Researcher: The starting design is a 64-residue minibinder against a PsbP C-terminal domain-containing protein from Winogradskyella.

Target: MKTKITALALLFISTALFGQEGWKTLEQEEYAISYPKDWVSSDQKPQPSIQFLLLADEASQKEDLFRENINLNTEDLGGNDMDVEVYAKKSIDQISMQIPSAEIISNQNIKVDGQDAVAIVWSADFGNGMILKFKQIIITYNQKGYALTFSSSDAEYNQYIEVGDKILNSFKLAR

Starting binder: QFEVFNFLRFLIYIFILIFAPALKKAKKKGDKKKVKKAEKLIENFEEILRRMQELEREQEREQQ

Folding the sequences together gives this model.
Amino acid sequence: MKTKITALALLFISTALFGQEGWKTLEQEEYAISYPKDWVSSDQKPQPSIQFLLLADEASQKEDLFRENINLNTEDLGGNDMDVEVYAKKSIDQISMQIPSAEIISNQNIKVDGQDAVAIVWSADFGNGMILKFKQIIITYNQKGYALTFSSSDAEYNQYIEVGDKILNSFKLAR
Amino acid sequence: QFEVFNFLRFLIYIFILIFAPALKKAKKKGDKKKVKKAEKLIENFEEILRRMQELEREQEREQQ
Repeated sequence: MKTKITALALLFISTALFGQEGWKTLEQEEYAISYPKDWVSSDQKPQPSIQFLLLADEASQKEDLFRENINLNTEDLGGNDMDVEVYAKKSIDQISMQIPSAEIISNQNIKVDGQDAVAIVWSADFGNGMILKFKQIIITYNQKGYALTFSSSDAEYNQYIEVGDKILNSFKLAR
Repeated sequence: QFEVFNFLRFLIYIFILIFAPALKKAKKKGDKKKVKKAEKLIENFEEILRRMQELEREQEREQQ
């Protein structure tokens, strides 16, 4: 009797581990990122500088119409190898100037795969109490600015940020 | 070189891309509260884009 219960518990553990192995990798010439298989890579690019858009499952839109996502934007820095702290400061200044409700929650110097980077967390009310919250990893490399963004409604940020961080932390530049 | 609002502008385009299908679904269901909310948010995002484009054009004129 007890031996059969032990074997059943091992089956549940194996099933749970198998369910966590379903990540995909988006690999491009200059970078790679990994994401869970129940997320989708959008075929739509509203602008050429958006390198990818990874969307959470559609269930995330059920309550508040916003679909949690990871996106990458790049910017040509005009032949300049700009210090990442300078680029991040310019970015924060633009957020504050253009989005009056914006609050910068944190700003930290970090390393991403050995590369100097800045992580910012910020939020804003985009109207009628629709508060969005972002975690961005900002990098400058080879005369380009990279803005890697986890976007969420504020209400669902805590639910999705753990997976969002795993996706963000999987980002690698090709060197 | 003048400053460009690239990543913020592109985030706003992504938000419009996300809310537009949600608006269409809400219209199909006849959910008037969600339709009104989505329409207002899209209007706000488009206004932000217009202000960014106007500022970029002003900066270009000042550097001529």

How does it sit?

Modeller: Its first helix lies across the target's strands, presenting F7, L8, F10, L11, I14, F15, I18 and F19. The second rests L41, F45 and I48 against the target's F126. No binder here has been made or assayed, so all structures and outcomes are predictions.

Researcher: What does E3N/I14M do in the first trial?

Modeller: Computed binding goes down. The binder's I14 sits against the target's I50, L53 and N71; methionine trades N71 for P46. N3 only grazes the target's E75. A branched side chain may fit position 14 better, but the mutations aren't separated. The start remains the running best.

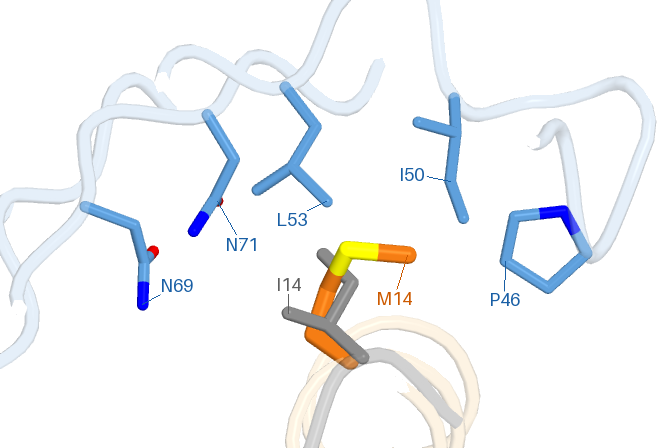
I14M beside target P46, I50, L53 and N71, with the old side chain gray, the new one orange and target residues blue. In every panel, a dashed line is a polar contact in that particular model; the text goes by what most predictions agree on, which may be fewer bonds.

Researcher: And E3Y?

Modeller: Computed binding holds level. The loop glutamate has no lasting partner, and tyrosine merely brushes the target's E75. The binder's V4 gains target Y87 and K90 to no evident benefit, so E3 stays.

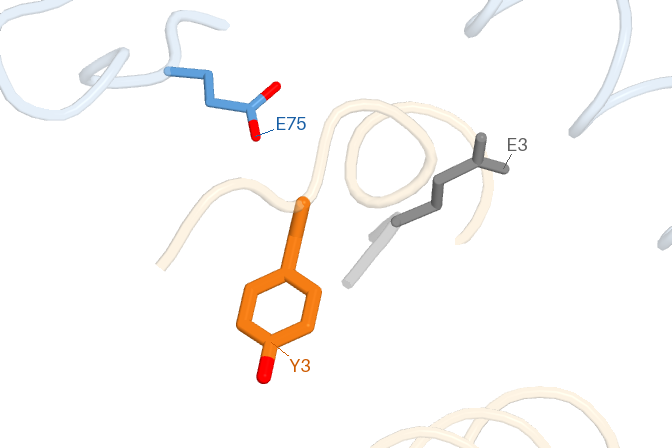
E3Y near target E75, with the old binder overlaid on the new pose.

Researcher: What about F7N/Y13A?

Modeller: Computed binding goes up, making this the running best. F7 lies among the target's N73, S91, I95, Q136 and A147, a largely polar patch. Asparagine keeps A147 and hydrogen-bonds to N73 and Y87, plausibly suiting those neighbours better than a ring that offers no such bonds. A13 keeps target P46 but lets go of Q47. Either mutation could contribute.

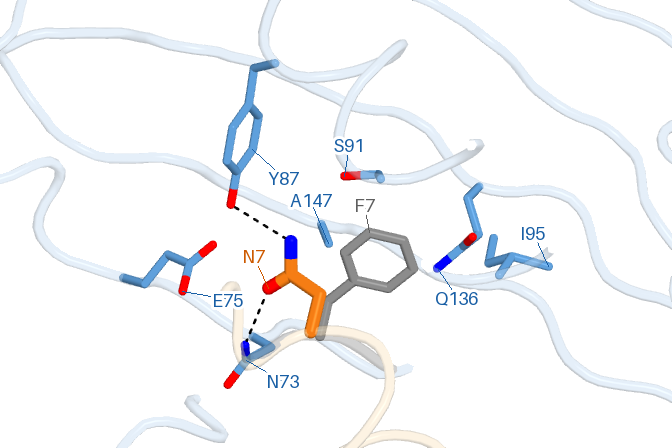
F7N among target N73, Y87, S91, I95, Q136 and A147.

Researcher: How does V35T/I42A fare?

Modeller: Computed binding drops sharply, and the pair is discarded. Neither second-helix position holds the target before or after, so direct contacts don't explain it. Losing hydrophobic bulk may unsettle the binder's fold; some distance away, its N7 loses target Y87 and A147.

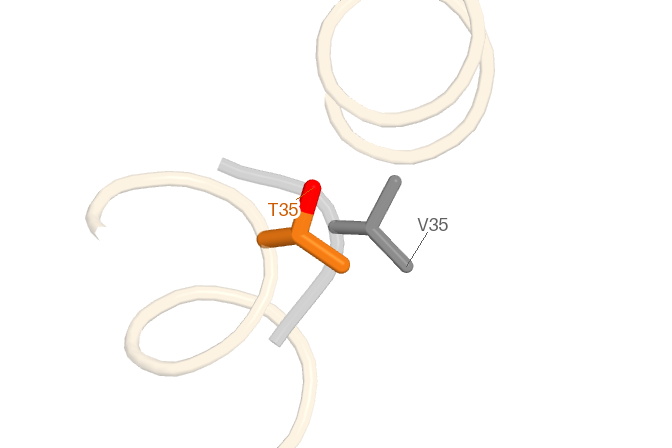
V35T, with no target residue close enough to draw.

Researcher: What happens with K34R?

Modeller: Computed binding is essentially unchanged. Arginine does what lysine does, hydrogen-bonding to the backbone of the target's K62 and leaning on L65. The running best keeps lysine.

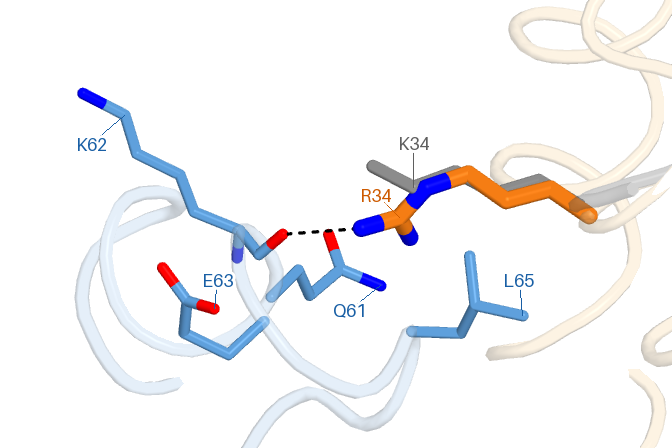
K34R beside target K62, E63 and L65.

Researcher: And L17M?

Modeller: There is no real shift in computed binding, so L17 stays. Leucine touches the target's Q44, and methionine also reaches P46. The flexible chain seems an equivalent cover for this loop.

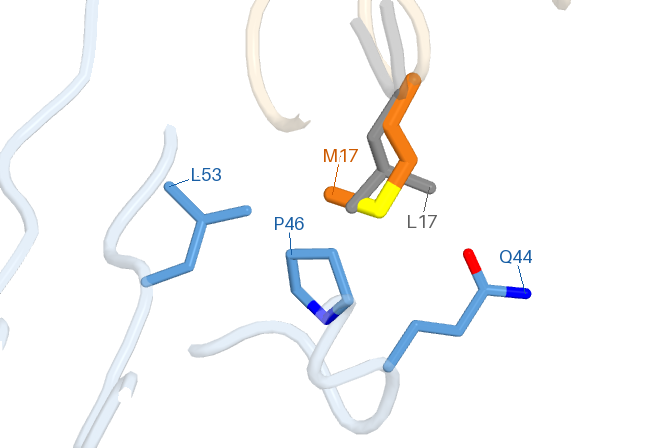
L17M with target Q44, P46 and L53.

Researcher: What comes of L11A/L17A?

Modeller: Computed binding goes down steeply, and both leucines stay. L11 reaches the target's F134 and T149, whereas alanine reaches neither. A17 swaps target Q44 for P46. A gap under the middle of the helix at position 11 is a likely cause, though this trial doesn't isolate it.

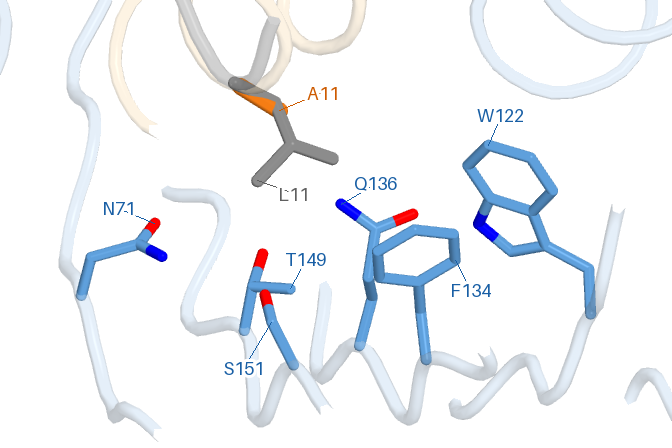
L11A facing target W122, F134 and T149.

Researcher: What about L17Q?

Modeller: Computed binding stays about the same. Glutamine keeps leucine's contact with the target's Q44 and adds a hydrogen bond to its backbone, perhaps only replacing one to water. This position tolerates a polar chain, but the mutation isn't adopted.

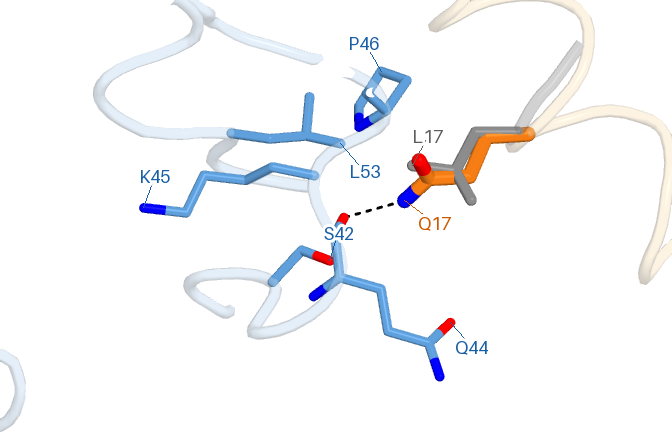
L17Q near target Q44, K45 and P46.

Researcher: And K25F/L55V?

Modeller: The pair leaves computed binding where it is and isn't kept. The binder's K25 only skims the target's E58, and phenylalanine finds no regular partner. Its L55 lightly touches target M97 and Q98, and valine just Q98. Both positions look peripheral.

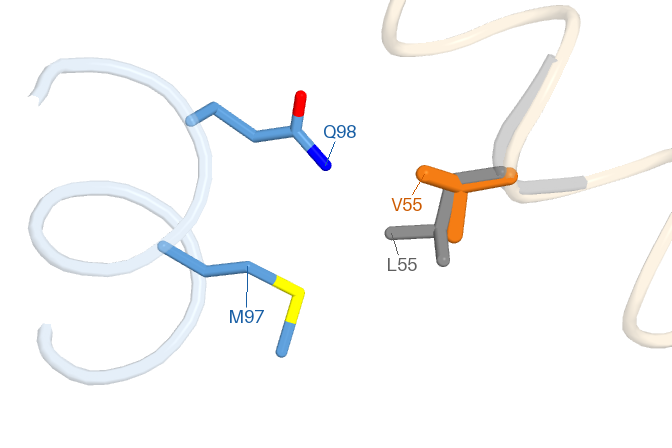
L55V near target M97 and Q98.

Researcher: What does F15H do?

Modeller: Computed binding hardly moves. F15 nestles against the target's F66, L132 and F134. Histidine keeps both aromatic partners, loses L132 and hydrogen-bonds to S151, so a polar bond may offset reduced hydrophobic contact. Phenylalanine stays.

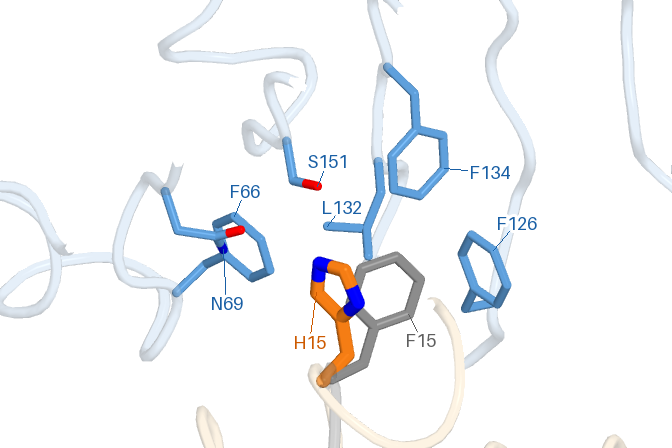
F15H among target F66, L132, F134 and S151.

Researcher: How about A22P/L41I?

Modeller: No appreciable change shows in computed binding. Proline keeps alanine's contact with the target's L65 and adds Q61, while isoleucine at 41 keeps target M130 but loses F126. The effects may be small or may cancel, and neither mutation is carried forward.

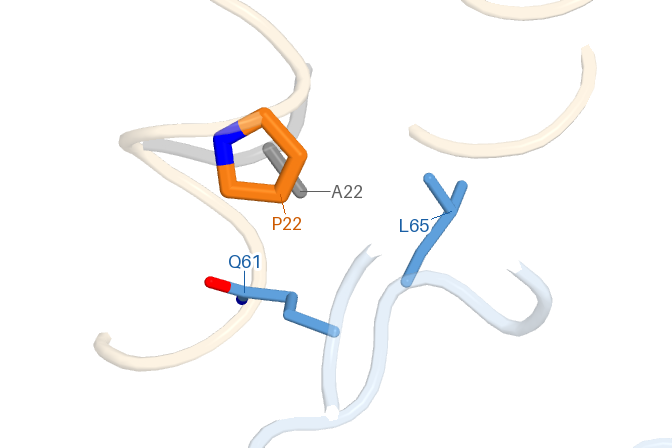
A22P beside target Q61 and L65.

Researcher: What happens with N6S/K34R/K37L?

Modeller: Computed binding rises, and all three enter the running best. N6 bonds to the target's E75 through its own backbone, whereas serine hydrogen-bonds to both N73 and E75. R34 now bonds to the backbone of target E63 as well as K62. L37, like the lysine it replaces, rests on target L65, but is a more hydrophobic partner. Since K34R alone is neutral, the gain probably needs at least one of the others.

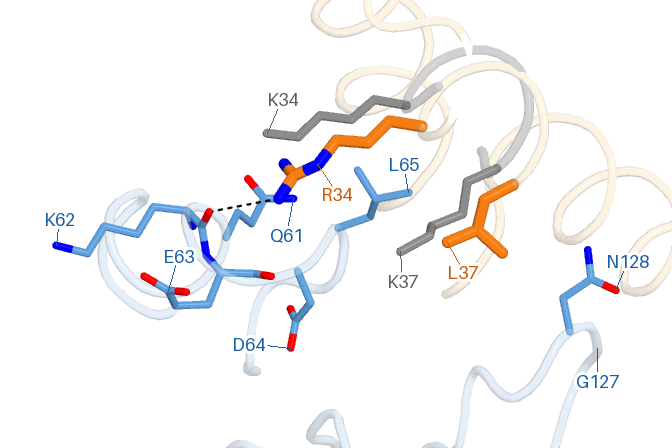
K34R and K37L along target K62, E63 and L65.

Researcher: And L11F/A22I?

Modeller: Computed binding goes down by a wide margin, so the running best stands. Phenylalanine adds the target's W122 and F134 to leucine's contact with T149, and I22 meets target L65 as alanine does. However, the binder's S6 loses its hydrogen bonds to target N73 and E75, and N7 its bond to N73. The extra bulk may displace the helix, though either mutation could be responsible.

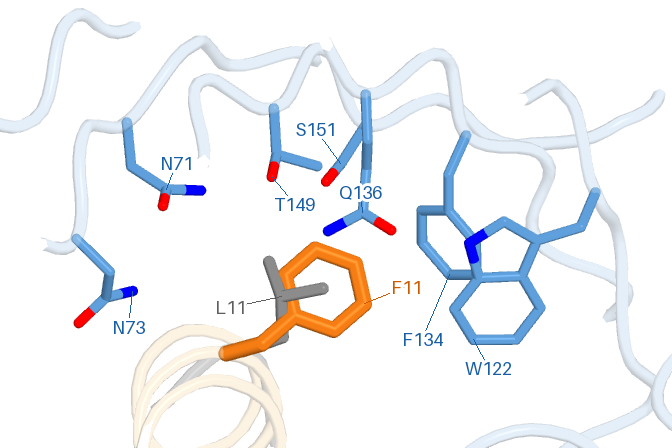
L11F among target N73, W122, F134 and T149.

Researcher: What about A13G?

Modeller: Computed binding is little affected. Glycine gives up alanine's contact with the target's P46, suggesting that this contact matters little. Alanine stays.

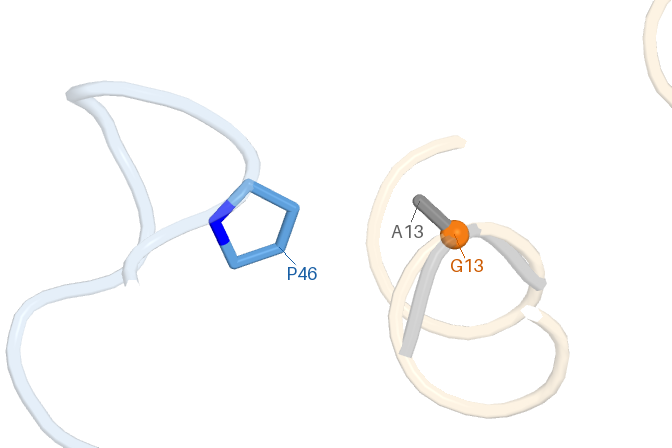
A13G next to target P46.

Researcher: How does F5L fare?

Modeller: Computed binding goes up, and L5 joins the running best. F5 offers just a backbone hydrogen bond to the target's Q94. Leucine keeps it and settles against Y87, K90 and S91 on that target helix. The binder's N7 gains bonds to target S91 and E75, although it and S6 lose others. The smaller side chain may let this end of the binder seat better.

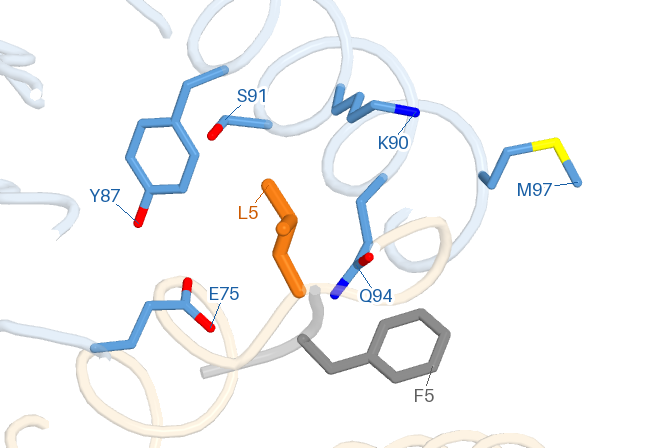
F5L by target Y87, K90, S91 and Q94.

Researcher: And R9M/F10A?

Modeller: Up goes computed binding, and the pair is carried forward. Methionine loses arginine's hydrogen bond to the target's Q47, only brushing it. A10 keeps target I50 and N73 but gives up the ring's contacts with Q47 and S49. Those losses don't explain a gain. Less bulk may let the binder's N-terminus resettle: F2 picks up target E75 and N80, and V4 takes over Y87 from L5. Neither mutation can be credited alone.

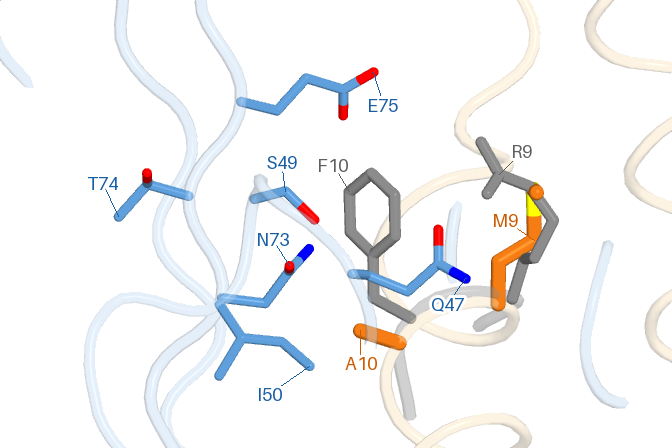
R9M and F10A near target Q47, S49, I50 and N73.

Researcher: What does E3Y/K32E do?

Modeller: Computed binding remains level, and the pair is left out. Tyrosine grazes the target's Q94 just as glutamate does, and position 32 stays clear of the target with either charge.

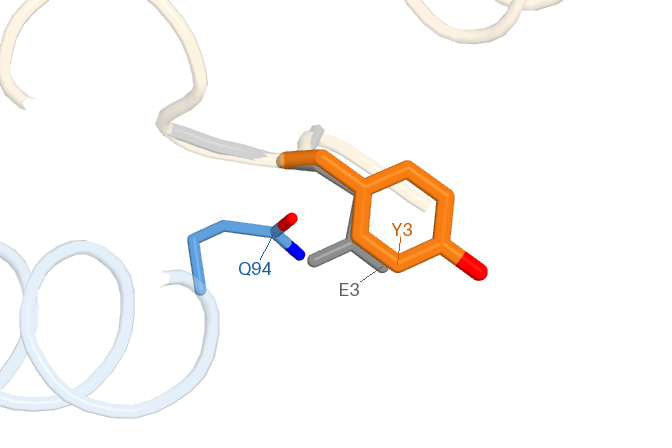
E3Y near target Q94.

Researcher: Which design is best overall?

Modeller: The one carrying F5L/N6S/F7N/R9M/F10A/Y13A/K34R/K37L. Its computed binding is far above the start's, and the interface is predicted with confidence.

Final binder: QFEVLSNLMALIAIFILIFAPALKKAKKKGDKKRVKLAEKLIENFEEILRRMQELEREQEREQQ

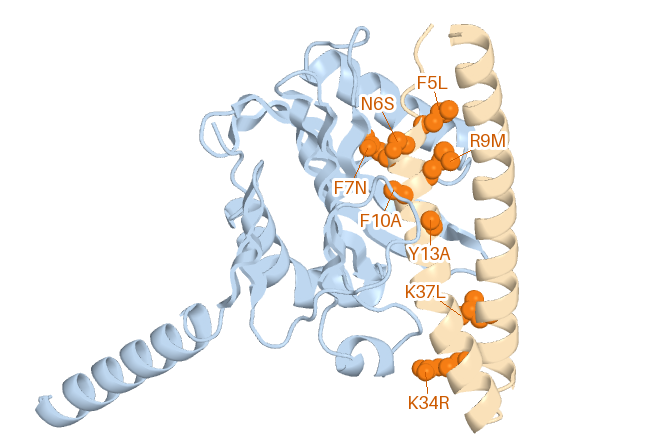
The final complex, with the target pale blue, the binder pale orange and side chains that differ from the start as orange spheres.

Researcher: What does this target want from a binder?

Modeller: The predictions favor a helix with a polar patch beside a hydrophobic stripe. Small polar residues, S6 and N7, hydrogen-bond around the target's N73, Y87 and S91. Leucine is favored over phenylalanine at binder position 5, and alanine serves at 10 and 13.

Along the stripe, the binder's L8 meets target I95 and I99, L11 meets T149, and I14 meets I50 and L53. Position 15 takes a ring, phenylalanine or histidine, against target F66 and F134, with I18 and F19 also covering F66. On the second helix, R34 bonds to the target's loop backbone, L37 covers L65, and L41 and F45 meet F126.

Binder position 3 tolerates tyrosine, and 17 methionine or glutamine, without predicted gain. The predictions argue against shrinking or enlarging L11, putting methionine at 14, or trimming V35 and I42, though each warning comes from paired mutations. Extra contacts alone don't reliably raise computed binding, and may cost the hydrogen bonds at the start of the first helix.